Engineer: The target is the fungal E2 ubiquitin-conjugating protein Mms2: MASRKNFRLLDELEDGEKGKGDMSYSYGLADSDDVMMVNWSGTILGPHNTVFQNRIYTVKIVCGMDYPNVAPIVSFVTQINLPGVDPSTGSIDTRKFPVLNAWQPDKMIRSVLKDLRSAMAHEGSINRNLHQPPEGLVYDIEEEERE

The starting minibinder is: SKEEYEIVTYTAEFKDKNGNKHTLTIKFERPKNPEEISEESIEEELEFVGRLMRILIRKFLRELEEAEQ

Folding the sequences together gives this model.
């Protein structure tokens, strides 16, 4: 398959590399050898004054060949109890997150991360008893579907 | 299929702050069919690869310095 020349993803890669200032989230390629820039990794700092505070959450972001015309596929790697996220797999119900639910091509990876963090800030502040998994646990990779 | 594409290899040499040389290689798949290739597509490829190389070199050098700290 011919390599793609997605200049939007180059812009986002450079933006992620320069991402200083507000360190509430960051993002970059999961593997520097990924010339197609398909697999991304993002991190989100748990919002202050929530059940998520002082925790770092990693998310997997997959930008397919039609990105940004089609939304990226996003899932949590770090275990989290958050409405809209499957507590056993980290899969995201896109209907619960406005950016993914109503995706438009002018949205970016940072738009997704910001939207996820906003949901954490809202849900984590209104329910201080929302039980969380032990800090730092990650979801298992499901391999049974590889047959 | 591989017969539809050729691999074009781009290599850059650069030095770190200690003067040590490093190389970065990017393998880019280009269509073999000359009708799918134009001067504009080659210029875009060169621009894309060039920008990608600069970003990756900067990242590598920063990470190298952090590892030395």
């Amino acid at each position: 398959m011919a390599s793609r020349k997605n200049f939007r993803l180059l812009d986002e890669l450079e933006d992620g590399e320069k991402g200083k200032g507000d360190m509430s989230y960051s993002y970059g390629l999961a593997d520097s050898d990924d010339v197609m820039m398909v697999n991304w990794s993002g991190t989100i700092l748990g919002p202050h004054n929530t059940v998520f505070q002082n925790r770092i959450y990693t998310v997997k972001i997959v930008c397919g060949m039609d990105y940004p015309n089609v939304a990226p596929i996003v899932s949590f790697v770090t275990q989290i109890n958050l409405p809209g996220v499957d507590p056993s797999t980290g899969s995201i119900d896109t209907r619960k997150f406005p950016v993914l639910n109503a995706w438009q091509p002018d949205k970016m990876i940072r738009s997704v991360l910001k939207d996820l963090r906003s949901a954490m800030a809202h849900e984590g502040s209104i329910n201080r008893n929302l039980h969380q998994p032990p800090e730092g646990l990650v979801y298992d990779i499901e391999e049974e579907e590889r047959e | 299929s591989k017969e539809e594409y050729e691999i074009v290899t781009y290599t850059a040499e650069f030095k770190d702050k200690n003067g040590n040389k490093h190389t970065l290689t990017i393998k880019f798949e280009r269509p073999k069919n000359p009708e799918e290739i134009s001067e504009e597509s080659i210029e875009e490829e060169l621009e894309f690869v060039g920008r990608l190389m600069r970003i990756l070199i900067r990242k590598f050098l920063r990470e190298l310095e952090e590892a030395e700290q």

Analyst: All structures and binding changes here are computed predictions, not measurements.

Engineer: Does binding go down after mutating the binder's phenylalanine 48 to tyrosine and arginine 51 to phenylalanine?

Analyst: Yes, predicted binding falls sharply. Both sit on the binder's helix. Phe48 nestles among target Lys5, Asn6, Phe7, Leu10 and Met37, while Arg51 lies against target Leu10 and forms salt bridges with Asp11 and Glu14. The variant has no reliable placement, and either the added hydroxyl or the lost charge could be responsible.

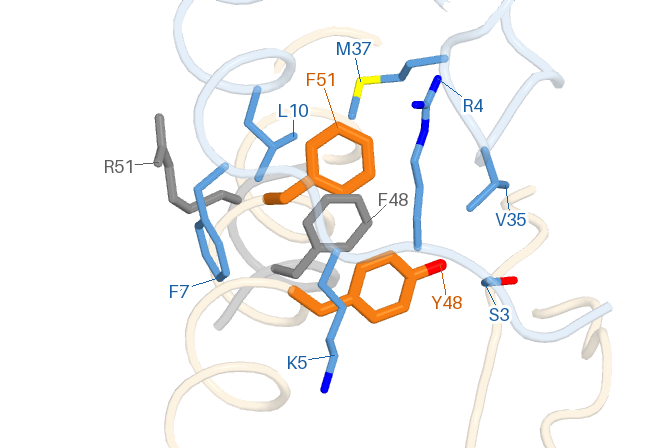
Phenylalanine 48 to tyrosine and arginine 51 to phenylalanine, overlaid on the earlier pose, with old side chains gray, new ones orange and target residues, including Phe7 and Leu10, blue. Dashes in these pictures mark polar contacts in a single prediction; the discussion ignores those that don't recur across predictions.

Engineer: Would a variant with glutamate 44 to leucine and phenylalanine 48 to leucine be preferred over the running best?

Analyst: No, the starting design is predicted to bind far better. Leucine cannot keep helix residue Glu44's salt bridge to target Lys5 or reproduce Phe48's broad ring, and no dependable complex emerges.

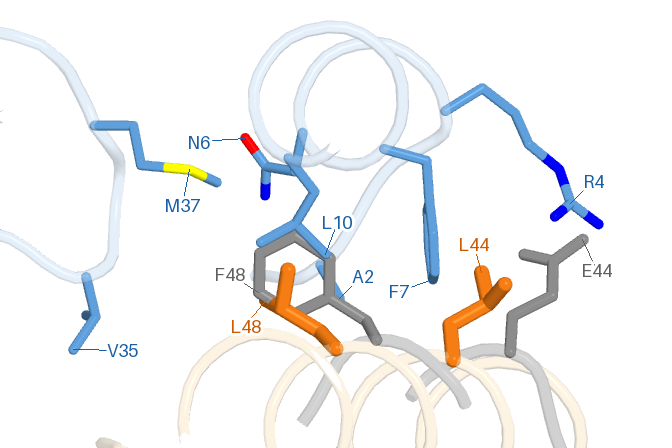
Glutamate 44 to leucine and phenylalanine 48 to leucine, near target Phe7, Leu10 and Met37.

Engineer: Will the target be bound less tightly after phenylalanine 48 to threonine alone?

Analyst: Yes, far less tightly in the prediction, with no clear binding position. Small, polar threonine probably cannot cover the largely hydrophobic patch around target Phe7, Leu10 and Met37.

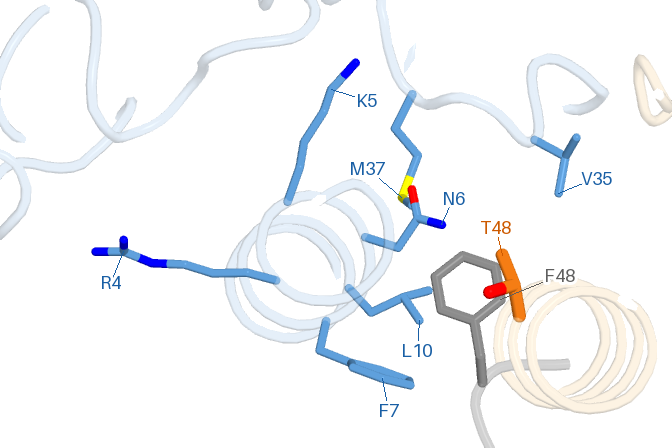
Phenylalanine 48 to threonine, near target Phe7, Leu10 and Met37.

Engineer: Do phenylalanine 28 to threonine and isoleucine 55 to lysine improve recognition?

Analyst: No, predicted recognition worsens greatly. Phe28, on the binder's second strand, rests against target Ser3 and Lys5, and helix residue Ile55 against target Leu13 and Glu14. The variant cannot be placed reliably. Both mutations sacrifice hydrophobic surface, so either may be at fault.

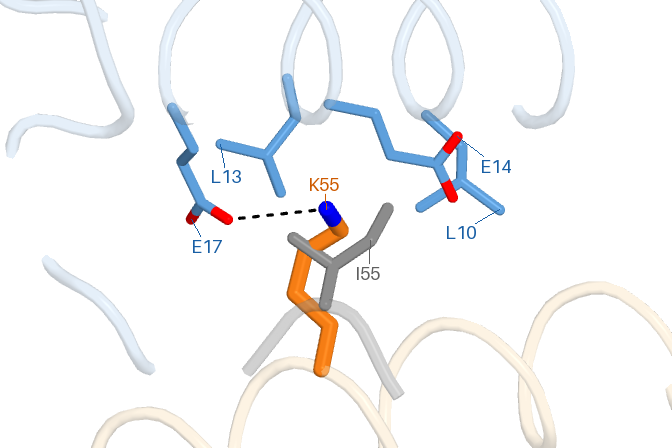
Isoleucine 55 to lysine, near target Leu13, Glu14 and Glu17.

Engineer: I only have budget for variants that improve binding. Does glutamate 45 to aspartate with leucine 52 to arginine qualify?

Analyst: It doesn't; predicted binding goes down. On the helix, Asp45 turns a glancing contact with target Lys5 into a salt bridge. Arg52 keeps leucine's contact with target Leu10 and adds a hydrogen bond to the backbone of target Ser32. However, binder Phe28 loses target Ser3, and binder Glu29 loses its backbone pairing with that serine, which may offset the gains.

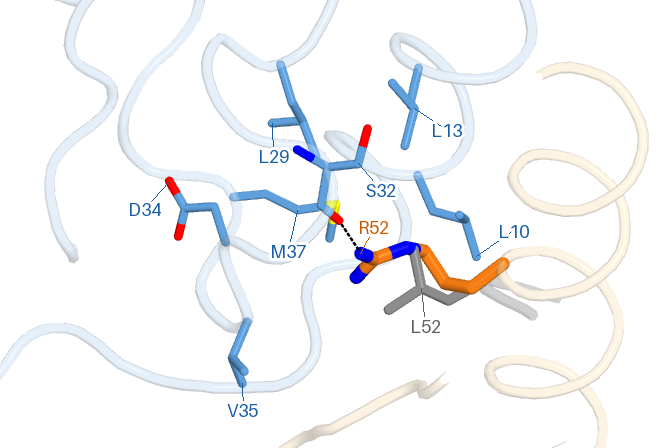
Leucine 52 to arginine, near target Leu10, Ser32 and Met37.

Engineer: Does binding drop after arginine 51 to histidine?

Analyst: Yes, it is predicted to drop. His51 still meets target Leu10, but a hydrogen bond to Glu14 replaces the salt bridges to Asp11 and Glu14. Those target acids seem to prefer a long, positive side chain to a shorter, mostly neutral one.

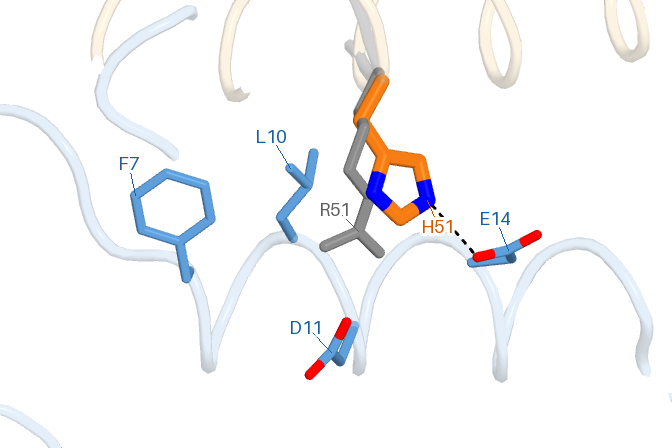
Arginine 51 to histidine, near target Leu10, Asp11 and Glu14.

Engineer: Would tyrosine 5 to histidine with phenylalanine 28 to isoleucine beat the running best?

Analyst: No, the starting design is expected to bind better. Tyr5, on the binder's first strand, leans on target Met1 and Ala2, whereas histidine finds no lasting partner. Ile28 only grazes target Lys5 and Val35, and binder Glu29 loses its backbone pairing with target Ser3. The hold on the target's N-terminal segment appears to loosen.

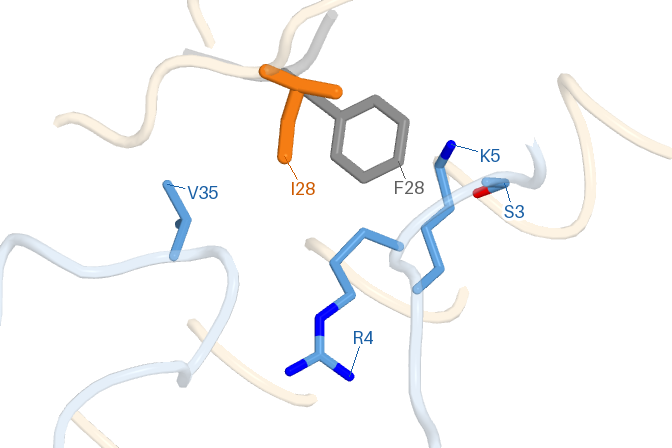
Phenylalanine 28 to isoleucine, near target Ser3, Lys5 and Val35.

Engineer: Does arginine 58 to glutamate confer improved recognition?

Analyst: Yes, predicted recognition improves, and this becomes the running best. Helix residue Arg58 forms a salt bridge with target Glu14, while Glu58 makes no persistent contact. The contacts don't explain the gain.

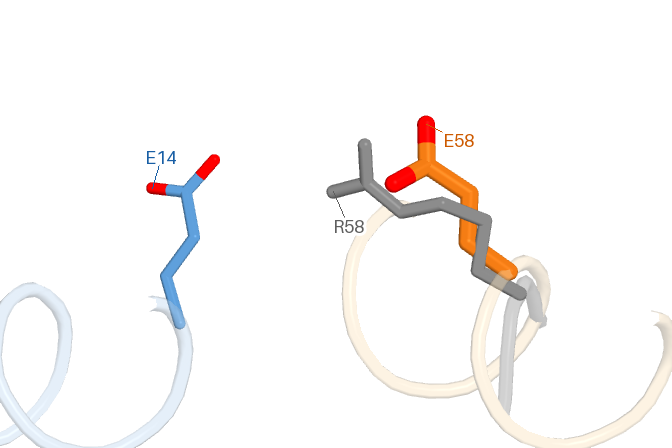
Arginine 58 to glutamate, near target Glu14.

Engineer: With Glu58 carried forward, does phenylalanine 48 to tyrosine plus arginine 51 to tyrosine earn a place in my budget?

Analyst: It doesn't; computed binding falls steeply, leaving no trustworthy arrangement. As in the first round, a hydroxyl enters a hydrophobic contact while the charge facing target Asp11 and Glu14 disappears, and the effects cannot be separated.

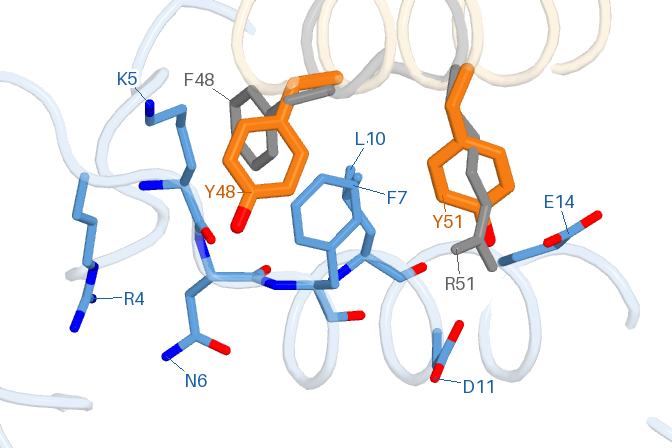
Phenylalanine 48 to tyrosine and arginine 51 to tyrosine, overlaid on the earlier pose near target Phe7, Leu10, Asp11 and Glu14.

Engineer: Does binding go down with phenylalanine 48 to leucine by itself?

Analyst: Yes, predicted binding drops heavily, and the binder's placement becomes uncertain. Hydrophobicity alone seems insufficient here: the target surface around Phe7, Leu10 and Met37 probably needs phenylalanine's size and flat shape.

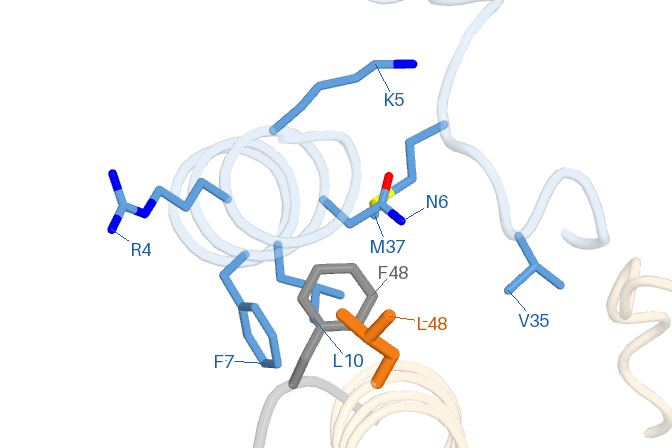
Phenylalanine 48 to leucine, near target Phe7, Leu10 and Met37.

Engineer: Would lysine 27 to valine with lysine 59 to arginine be preferred?

Analyst: No, the running best is predicted to bind better. Strand residue Lys27 only brushes target Val35, whereas Val27 meets target Ala2 and pairs with Ser3's backbone, as binder Glu29 loses its hydrogen bonds there. On the helix, position 59 leaves target Glu17 for Leu29 and Ser32. These trades don't clearly explain the decline.

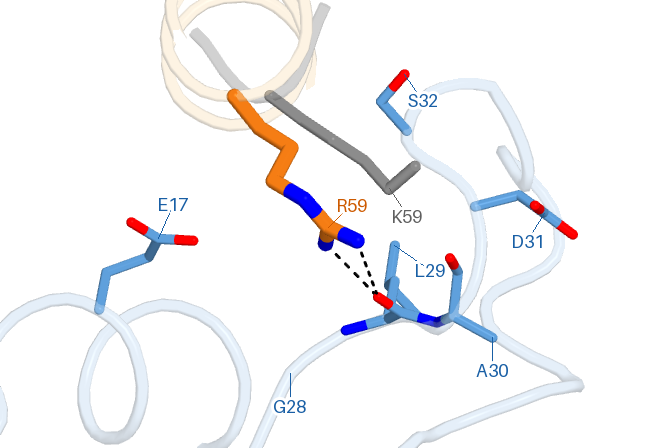
Lysine 59 to arginine, with the old binder overlaid on the new pose, near target Glu17, Leu29 and Ser32.

Engineer: Will the target be held less tightly after glutamate 29 to threonine and glutamate 44 to isoleucine?

Analyst: Yes, much less tightly, as modelled. Strand position 29 gives up target Ala2 and Ser3 and merely skims Met1. Ile44 reaches target Phe7 but forfeits the salt bridge to Lys5, and binder Phe28 loses its contacts too. Together, the mutations seem to release much of the target's N-terminal segment.

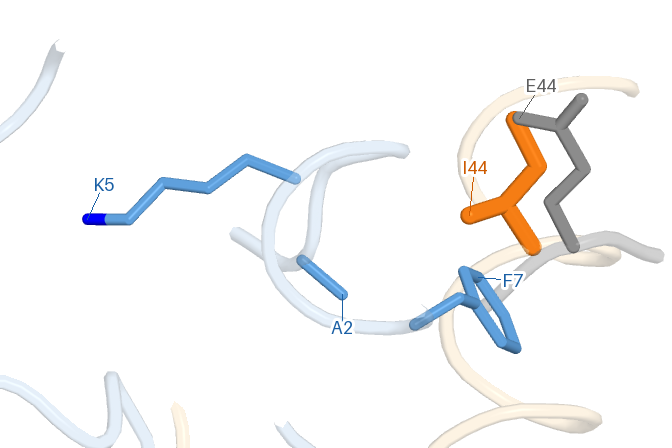
Glutamate 44 to isoleucine, near target Ala2, Lys5 and Phe7.

Engineer: Do lysine 27 to proline and isoleucine 55 to valine improve recognition?

Analyst: Yes, predicted recognition improves, and both join Glu58 in the running best. Pro27 meets target Ala2 and takes over binder Glu29's backbone bond to target Ser3, presumably through its carbonyl, since proline lacks an amide hydrogen. Val55 keeps target Leu13 and Glu14 and trades Leu10 for Glu17. Binder Leu56 now reaches target Ser32 and Val35, and binder Lys59 bonds to target Leu29's backbone. The smaller valine may let the helix settle differently, but neither mutation can be credited alone.

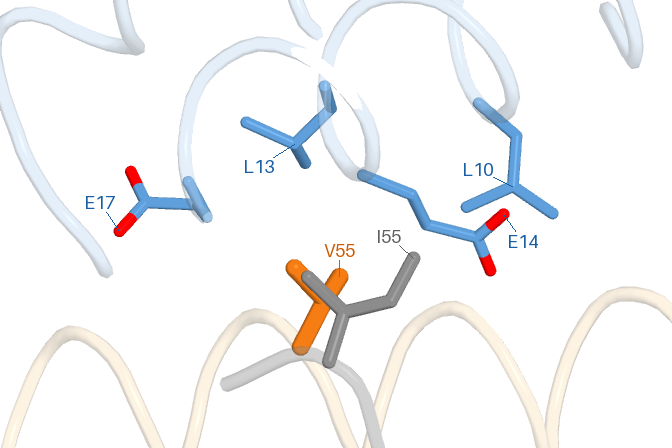
Isoleucine 55 to valine, near target Leu10, Leu13, Glu14 and Glu17.

Engineer: Does glutamate 45 to tyrosine with arginine 51 to glutamate qualify for my budget?

Analyst: It doesn't; predicted binding plunges, with no credible bound arrangement. Binder Glu45 has only a faint contact with target Lys5 to lose, while Glu51 would face target Asp11 and Glu14. Repulsion is a plausible cause, though the bulky tyrosine may contribute.

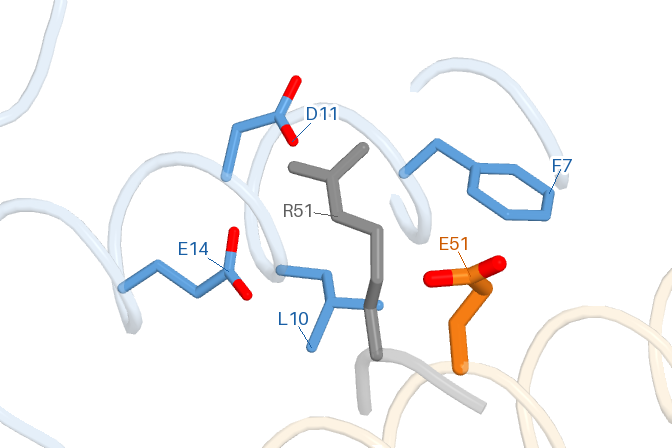
Arginine 51 to glutamate, near target Leu10, Asp11 and Glu14.

Engineer: Does binding fall after glutamate 29 to tyrosine?

Analyst: No, predicted binding stays about level, so the running best keeps Glu29. Tyrosine lies against target Ser3 instead of Ala2, while binder Pro27 loses both and binder Phe28 loses Ser3. The new ring contact may roughly compensate.

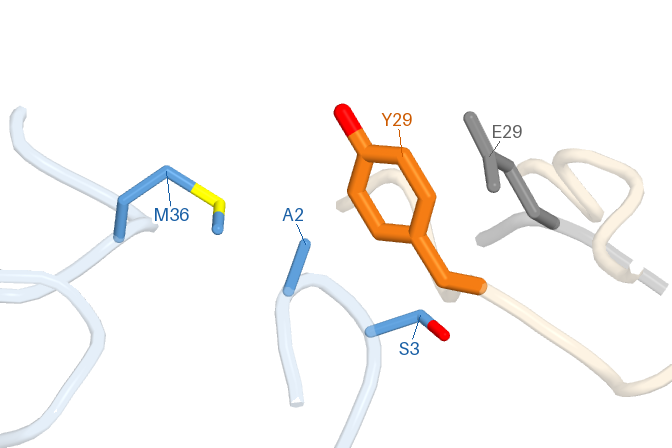
Glutamate 29 to tyrosine, near target Ala2, Ser3 and Met36.

Engineer: Would asparagine 18 to histidine with phenylalanine 28 to methionine be preferred over the running best?

Analyst: Yes, it is predicted to bind better, and both are kept. Binder loop position 18 has no stable target contact before or after, and Met28 meets target Ser3 and Lys5 just as phenylalanine does. Flexible methionine might fit more comfortably, but the contacts don't reveal which mutation helps.

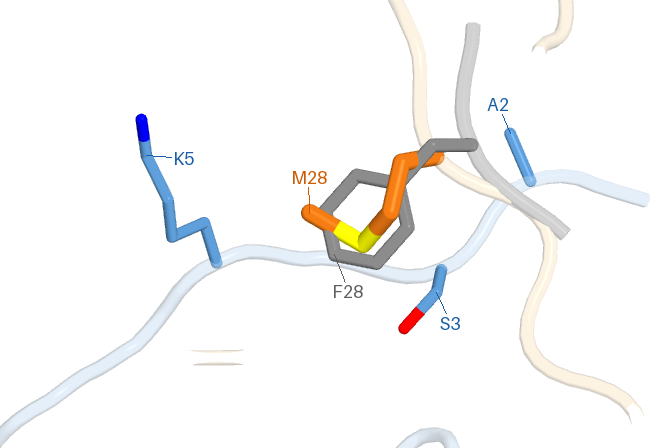
Phenylalanine 28 to methionine, near target Ala2, Ser3 and Lys5.

Engineer: Which design is best overall?

Analyst: The one carrying His18, Pro27, Met28, Val55 and Glu58. It has a confidently modelled interface and is predicted to bind far better than the start: SKEEYEIVTYTAEFKDKHGNKHTLTIPMERPKNPEEISEESIEEELEFVGRLMRVLIEKFLRELEEAEQ

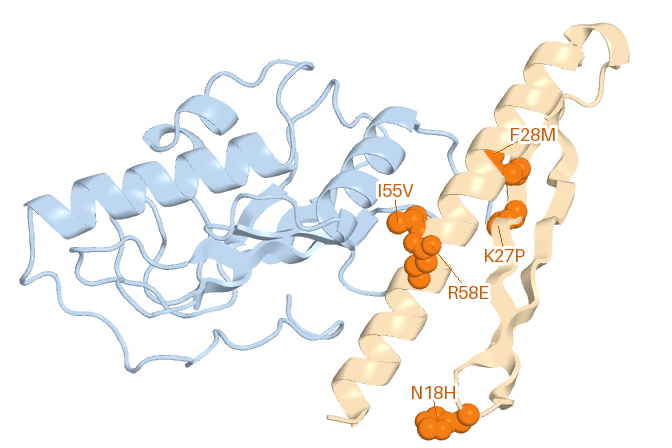
The final complex, with the target pale blue, the binder pale orange and side chains that differ from the start as orange spheres.

Engineer: What does this target want from a binder?

Analyst: The predictions favor a helix with phenylalanine at 48 against target Phe7, Leu10 and Met37, and arginine at 51 bridging target Asp11 and Glu14. Single mutations support both choices.

Less directly, they favor hydrophobic Leu52, Val55 and Leu56 along that helix, acidic Glu44 facing target Lys5, and basic Lys59 and Arg62 facing target Glu17. On the binder's strand, Pro27, Met28 and Glu29 hold the target's N-terminal segment, with tyrosine tolerated at 29. At binder position 58, glutamate is favored over arginine despite the lost salt bridge.

They argue against shrinking Phe48 or removing Arg51's charge. Paired mutations also cast doubt on tyrosine at 48, hydrophobic residues at 44, threonine or isoleucine at 28, and positive charges at 52 or 55.